Side-chain changes in a nanobody designed against VapI

The starting design was a 121-residue nanobody modelled against VapI, a plasmid maintenance system antidote protein from Lachnospiraceae with an XRE-type helix-turn-helix domain. Nothing was measured experimentally, so all structures and binding outcomes here are computed predictions.

Target sequence: MKNIIKEETLGQRIKAARIRMGMTQEQLAEVMCIPKSTISAYENDKVDIKGSVLVELSKHLDTTPNYLLGLEGKEEDAYLKEINSLLAKITNIKIRRILKTQIEALVK

Starting nanobody: QVQLQESGGGLVQPGGSLRLSCAASGRTDGILAGSWFRQAPGKEREFVAVAIVEGDRLFYADSVQGRFTVSRDDAKNTVYLQMNSLKPEDTAVYYCAILRAGDYGIETWYWGQGTQVTVSS

Predicted complex (target, then binder):
Amino acid sequence: MKNIIKEETLGQRIKAARIRMGMTQEQLAEVMCIPKSTISAYENDKVDIKGSVLVELSKHLDTTPNYLLGLEGKEEDAYLKEINSLLAKITNIKIRRILKTQIEALVK
Amino acid sequence: QVQLQESGGGLVQPGGSLRLSCAASGRTDGILAGSWFRQAPGKEREFVAVAIVEGDRLFYADSVQGRFTVSRDDAKNTVYLQMNSLKPEDTAVYYCAILRAGDYGIETWYWGQGTQVTVSS
Repeated sequence: MKNIIKEETLGQRIKAARIRMGMTQEQLAEVMCIPKSTISAYENDKVDIKGSVLVELSKHLDTTPNYLLGLEGKEEDAYLKEINSLLAKITNIKIRRILKTQIEALVK
Repeated sequence: QVQLQESGGGLVQPGGSLRLSCAASGRTDGILAGSWFRQAPGKEREFVAVAIVEGDRLFYADSVQGRFTVSRDDAKNTVYLQMNSLKPEDTAVYYCAILRAGDYGIETWYWGQGTQVTVSS
């Protein structure tokens, strides 16, 4: 099975966010007031990024530090999180199977 | 220099479908991403979808997620946007954009001329 690293590295998320904004590396470097080579190093995971730089990047890329760090996928939907918490309290496997079947019918 | 030729726009009723195509010609080596943006009258241009070559990654604006599909045909140097379940708020000029890395690693965005999509009864 091939390892999927697309959205898992900080650098890859920076690059994707930049491309979604329609920017070149040079344009991002200009607004950040840093060299293009530094943007390239961030996007290729060659250097560690200070927290203050990460905050500034997120502002220019119209995103959040949590998204860039890969944390939003874990906490982005509070309602879904609440539902998962309730499901975790249901330990009877027969009841879980019934709920799964009902959910499958609704999503189809 | 990259030339882009967009096609597939038009008038469609709500709930309908359209498929946009964007064929790239000229210097097509070094393409990093094929993207779609749109601009409605009186509004700023907004991101719609992108197919990033590295890792075959696809991203969508929240407003089109689940309804639009972006894809690439590398043999034809063409990017597609399949638009399903169209709504009046999808009415806009749709622009194809290609990001290319050229000599010395300099990146350039190339833009198509735009194609009108109108969703109206």

Numbering runs sequentially along each chain and follows no antibody scheme. The nanobody sat across a target helix and the loop after it. Its A33, I52, L99 and W109 surrounded target I19, while F47 and F59 lay against target R20. In CDR2, E54 formed a salt bridge with target K15, and R57 hydrogen-bonded to the backbone of target Q12. In CDR3, E107 paired with target R18, W109 also met target G22 and M23, and G105 reached target K36. All substitutions below are in the nanobody.

1. The G55Q+G102D variant was predicted to bind more strongly than the starting design and became the running best. In CDR2, glutamine 55 brushed target K6 and Q12, where glycine had made no steady contact. Position 102 in CDR3 stayed clear of the target. These faint contacts hardly explained the gain, and neither substitution could be credited alone.

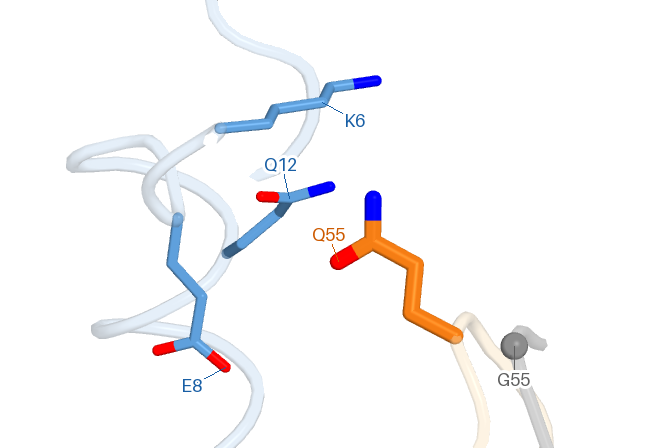
G55Q near target K6, E8 and Q12, with the old side chain gray, the new one orange and target residues blue. These views use one predicted model apiece and draw its polar contacts as dashes; some don't hold up in repeat predictions, and the text doesn't count them.

2. With R57Y+L99Q, the running best remained by far the better predicted binder. R57 had been forming a salt bridge with target E8 besides its bond to Q12, and L99 had rested on target I19. The variant could not be placed with confidence. Losing the charge, adding a ring or putting a polar amide beside I19 could each have contributed.

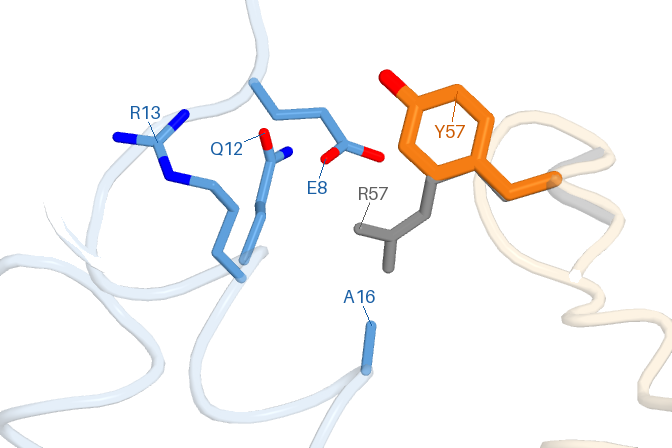
R57Y, laid onto the earlier pose, with target E8, Q12, R13 and A16.

3. Q55G+I106T looked like a wash in the model and was set aside. Glycine 55 still grazed target K6, and threonine 106 in CDR3 skimmed target K36 as isoleucine had. The backbone bond from G105 to K36, absent in the running best, returned. Neither replaced side chain appeared essential.

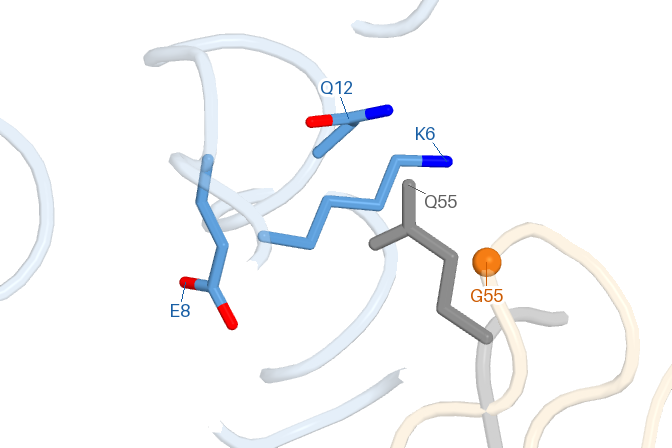
Q55G beside target K6, E8 and Q12.

4. Q55R+R57S did essentially nothing to predicted binding and was not kept. Serine 57 gave up the contacts with target E8 and Q12, while the long arginine at 55 lay against target K6 and Q12 and hydrogen-bonded to the latter. One change may have offset the other, or R57 may have mattered less than its contacts suggested.

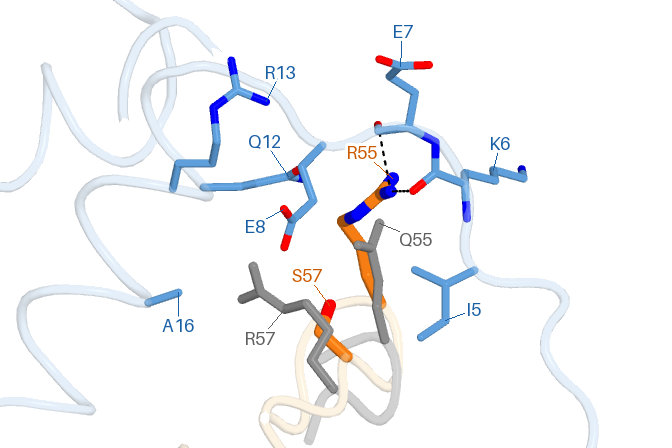
Q55R+R57S with nearby target residues including K6, E8 and Q12.

5. I52L+L58V undermined the modelled interaction and was dropped. In CDR2, I52 had touched both target A16 and I19; leucine kept only I19, and the pose shifted. Position 58 made no steady contact either way. Leucine branches farther from the backbone than isoleucine and may have fitted the helix less well, although an indirect effect of L58V remained possible.

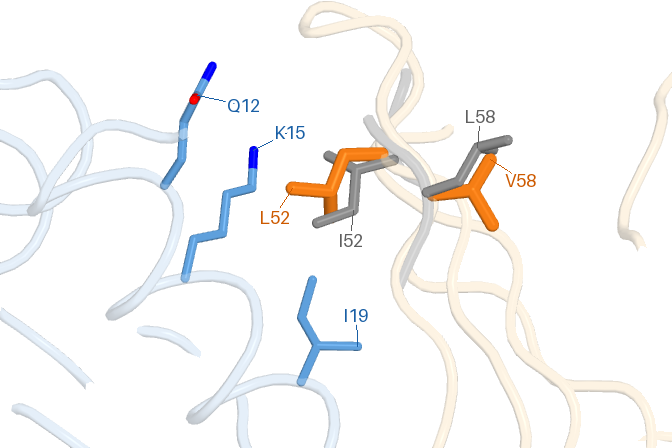
I52L+L58V with target Q12, K15 and I19, the old binder laid onto the new pose.

6. Following E54D+Q55T, predicted binding was about the same, and the running best stayed. The shorter aspartate preserved the salt bridge with target K15. Threonine settled against target Q12, which glutamine had only grazed, and G105 bonded to target K36. These adjustments brought no clear advantage.

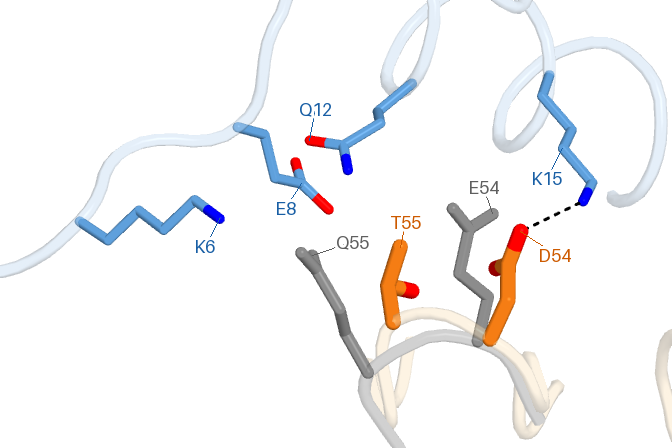
E54D+Q55T with target K6, E8, Q12 and K15.

7. The E54D+I106K variant was computed to bind on par with the running best and was left behind. This time aspartate 54 only brushed target K15. Lysine 106 grazed target E26 instead of K36, and E107 gained a backbone hydrogen bond to E26. Thus the new positive charge came near an acid without forming a steady salt bridge.

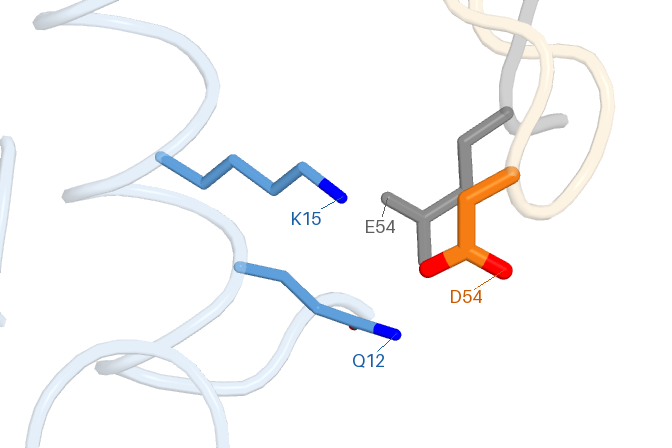
E54D beside target Q12 and K15.

8. V50W+E54N left the running best far ahead as a predicted binder. In CDR2, valine 50 had lightly touched target I19 and R20; tryptophan pressed against A16 and I19. The pose moved, I52 lost target A16, and F59 lost both A16 and R20, although G105 bonded to K36. The bulky ring probably displaced its neighbours, but neutral asparagine 54 also gave up the salt bridge with target K15.

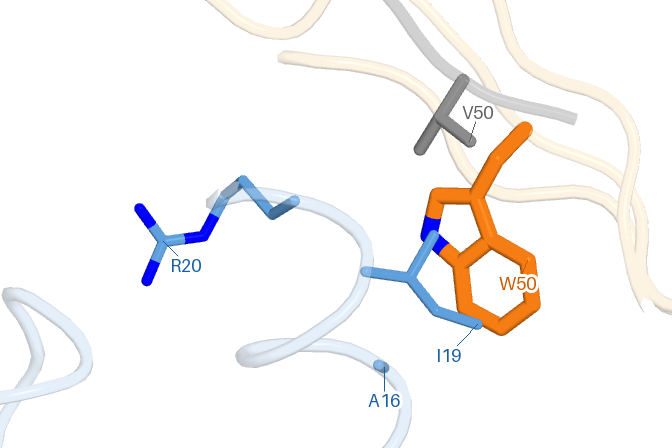
V50W with target A16, I19 and R20.

9. G30N+Q55G looked neither better nor worse in the prediction and was not adopted. Position 30 in CDR1 had no steady target contact with either residue, and glycine 55 lost the light touch on target K6 and Q12. Again the glutamine seemed dispensable.

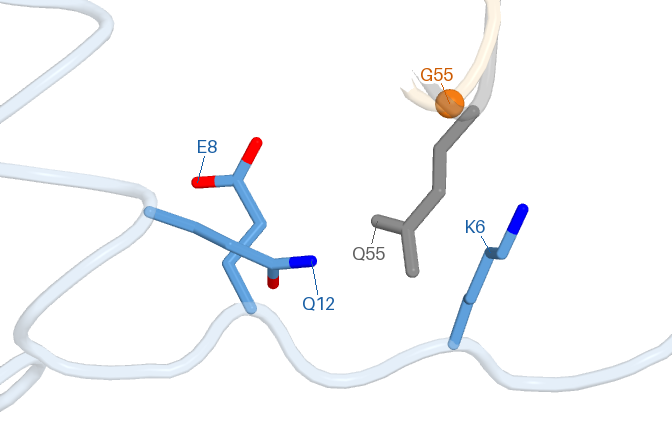
Q55G with target K6, E8 and Q12.

10. Q55G+I106V made little difference to computed binding, so the running best held. Both smaller residues lost their faint target contacts, while G105 bonded to target K36. Having accepted threonine, lysine and valine, position 106 appeared peripheral.

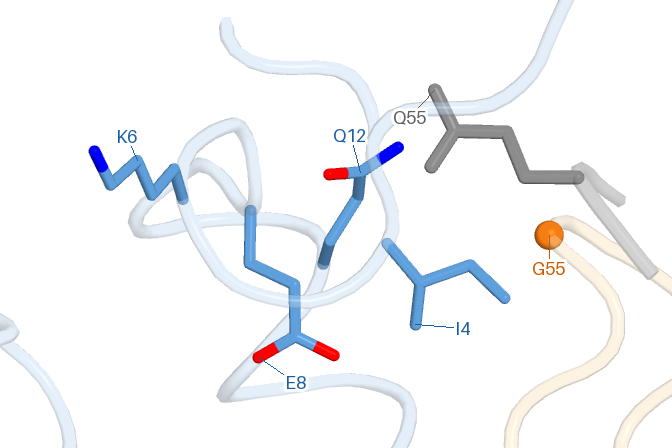
Q55G near target I4, K6, E8 and Q12.

11. L32E+F59Q reinforced the predicted interaction and became the running best. In CDR1, leucine 32 had made no steady contact, whereas glutamate formed a salt bridge with target K15. Glutamine 59 traded the ring's contacts with target A16 and R20 for a hydrogen bond to E8. Framework F37 now lay against R20, and G105 bonded to target K36. Better matching of polar groups plausibly helped, though the substitutions were not tested separately.

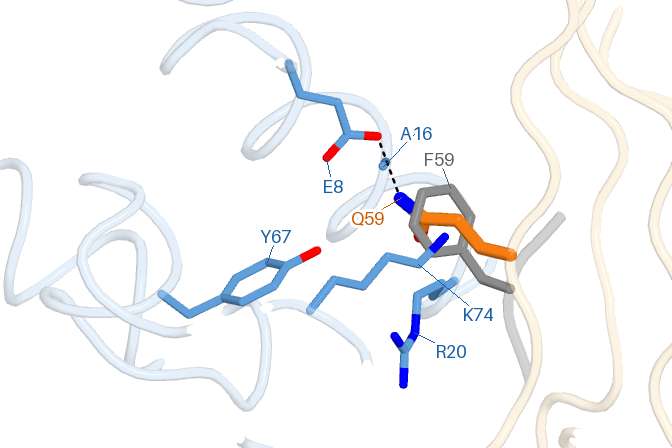
F59Q with target E8, A16, R20, Y67 and K74.

12. Following L58F+G105E, modelled binding was essentially unaltered, and the pair was discarded. Phenylalanine 58, like leucine, stayed off the target. Glutamate 105 kept glycine's hydrogen bond to target K36 but added no salt bridge. That bond used the nanobody's backbone, which probably explains why the side chain mattered little.

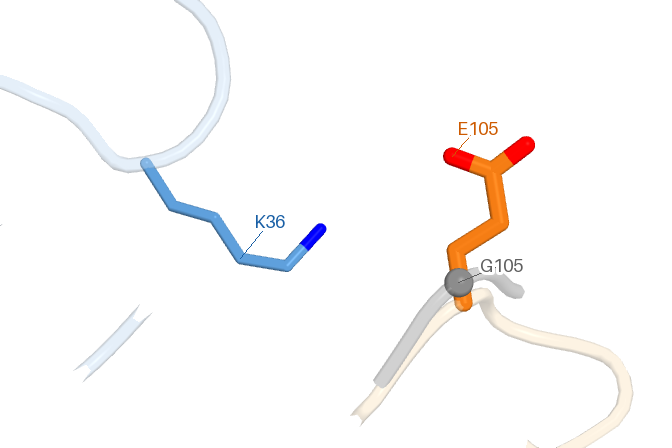
G105E beside target K36.

13. The R57K+L99F variant was predicted to bind more weakly than the running best and was rejected. Lysine kept the salt bridge with target E8 but lost arginine's packing there. Phenylalanine still met target I19, yet A33 no longer did. Hydrogen bonds from Q55 to target Q12 and from Q59 to target E8 also disappeared. The larger ring may have crowded the I19 site, though R57K could have shared responsibility.

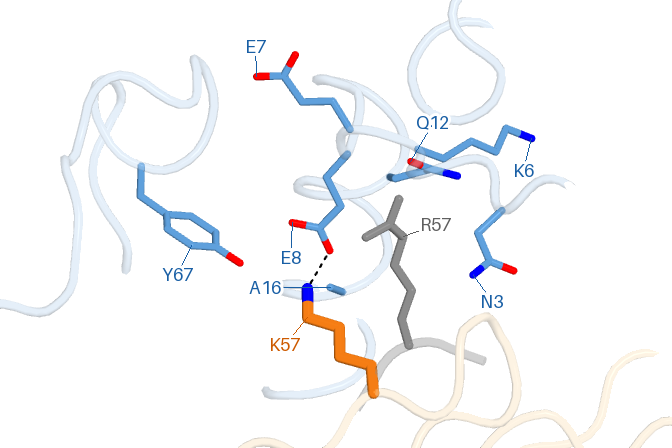
R57K with target residues including E8, Q12, A16 and Y67.

14. I31A+V50T outperformed the running best in the prediction and replaced it. Position 31 in CDR1 had no steady contact before or after. Threonine 50 sat against target I19, which valine had only skimmed. Threonine is about valine's size, so it may have allowed a closer fit without crowding. Its hydroxyl made no evident bond to the target, and I31A might have helped indirectly.

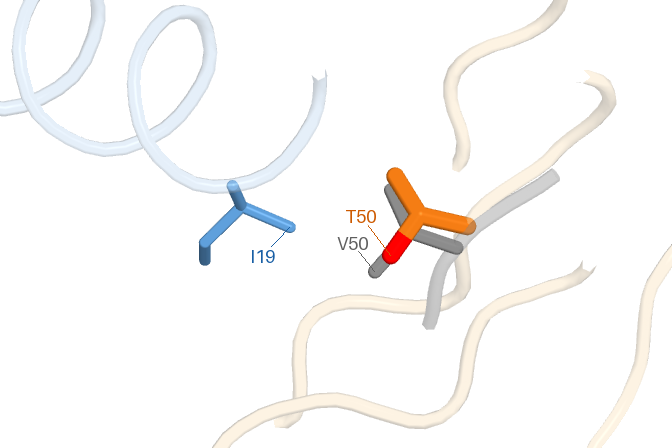
V50T beside target I19.

15. S35D+E107A looked like a large step backward in the model and was abandoned. The variant had no reliable pose. E107 had paired with target R18, lain against T24 and Q25, and hydrogen-bonded to the Q25 backbone, roles that alanine's methyl group is ill-equipped to fill. Meanwhile, S35D put a charge in CDR1 where serine had grazed hydrophobic target I19. Either change could have been costly.

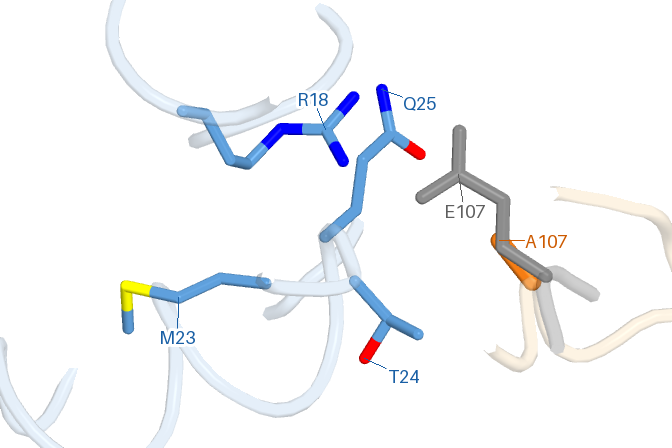
E107A, laid onto the earlier pose, with target R18, M23, T24 and Q25.

16. E54D+D56G left predicted binding much as it was and was not carried forward. With E32 paired to target K15, E54 had been only brushing K15 and Q12. Aspartate hydrogen-bonded to Q12 without evident benefit, and position 56 remained out of steady contact.

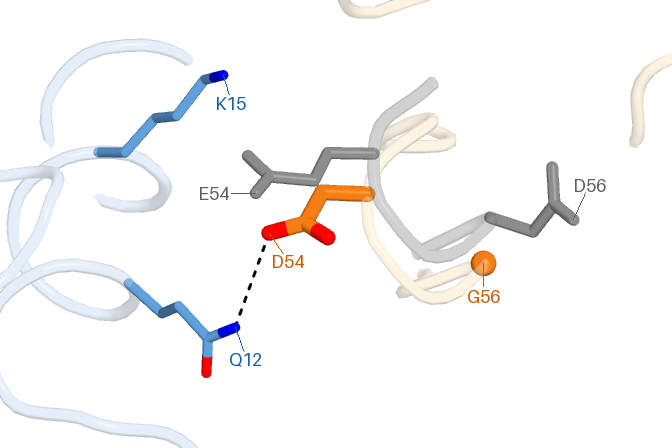
E54D+D56G with target Q12 and K15.

The best design overall was variant 14, carrying I31A+L32E+V50T+G55Q+F59Q+G102D. It was predicted to bind far better than the start, with a confidently modelled interface in which Q59 now hydrogen-bonded to target Y67.

Final nanobody: QVQLQESGGGLVQPGGSLRLSCAASGRTDGAEAGSWFRQAPGKEREFVATAIVEQDRLQYADSVQGRFTVSRDDAKNTVYLQMNSLKPEDTAVYYCAILRADDYGIETWYWGQGTQVTVSS

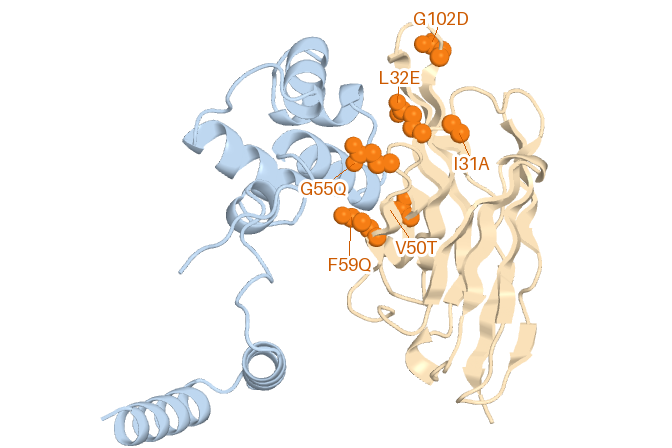
The final complex, with the target pale blue, the nanobody pale orange and side chains differing from the start as orange spheres.

For this target, the predictions favored a close, uncrowded fit around its I19, supplied by nanobody A33, T50, I52, L99 and W109, with framework F37 and F47 against target R20. They favored acids facing the target's basic residues, E32 at K15 and E107 at R18, and retained W109 along the target's G22 and M23. Polar Q59 and R57 suited the edge near target Y67 and E8, although R57 could be lost alongside Q55R. Nanobody positions 55, 105 and 106 tolerated change. Since substitutions always came in pairs, the cautions are inferences: avoid large rings at 50 or 99, leucine at 52, an amide at 99 or an acid at 35 beside target I19, and removal of the glutamate at 107.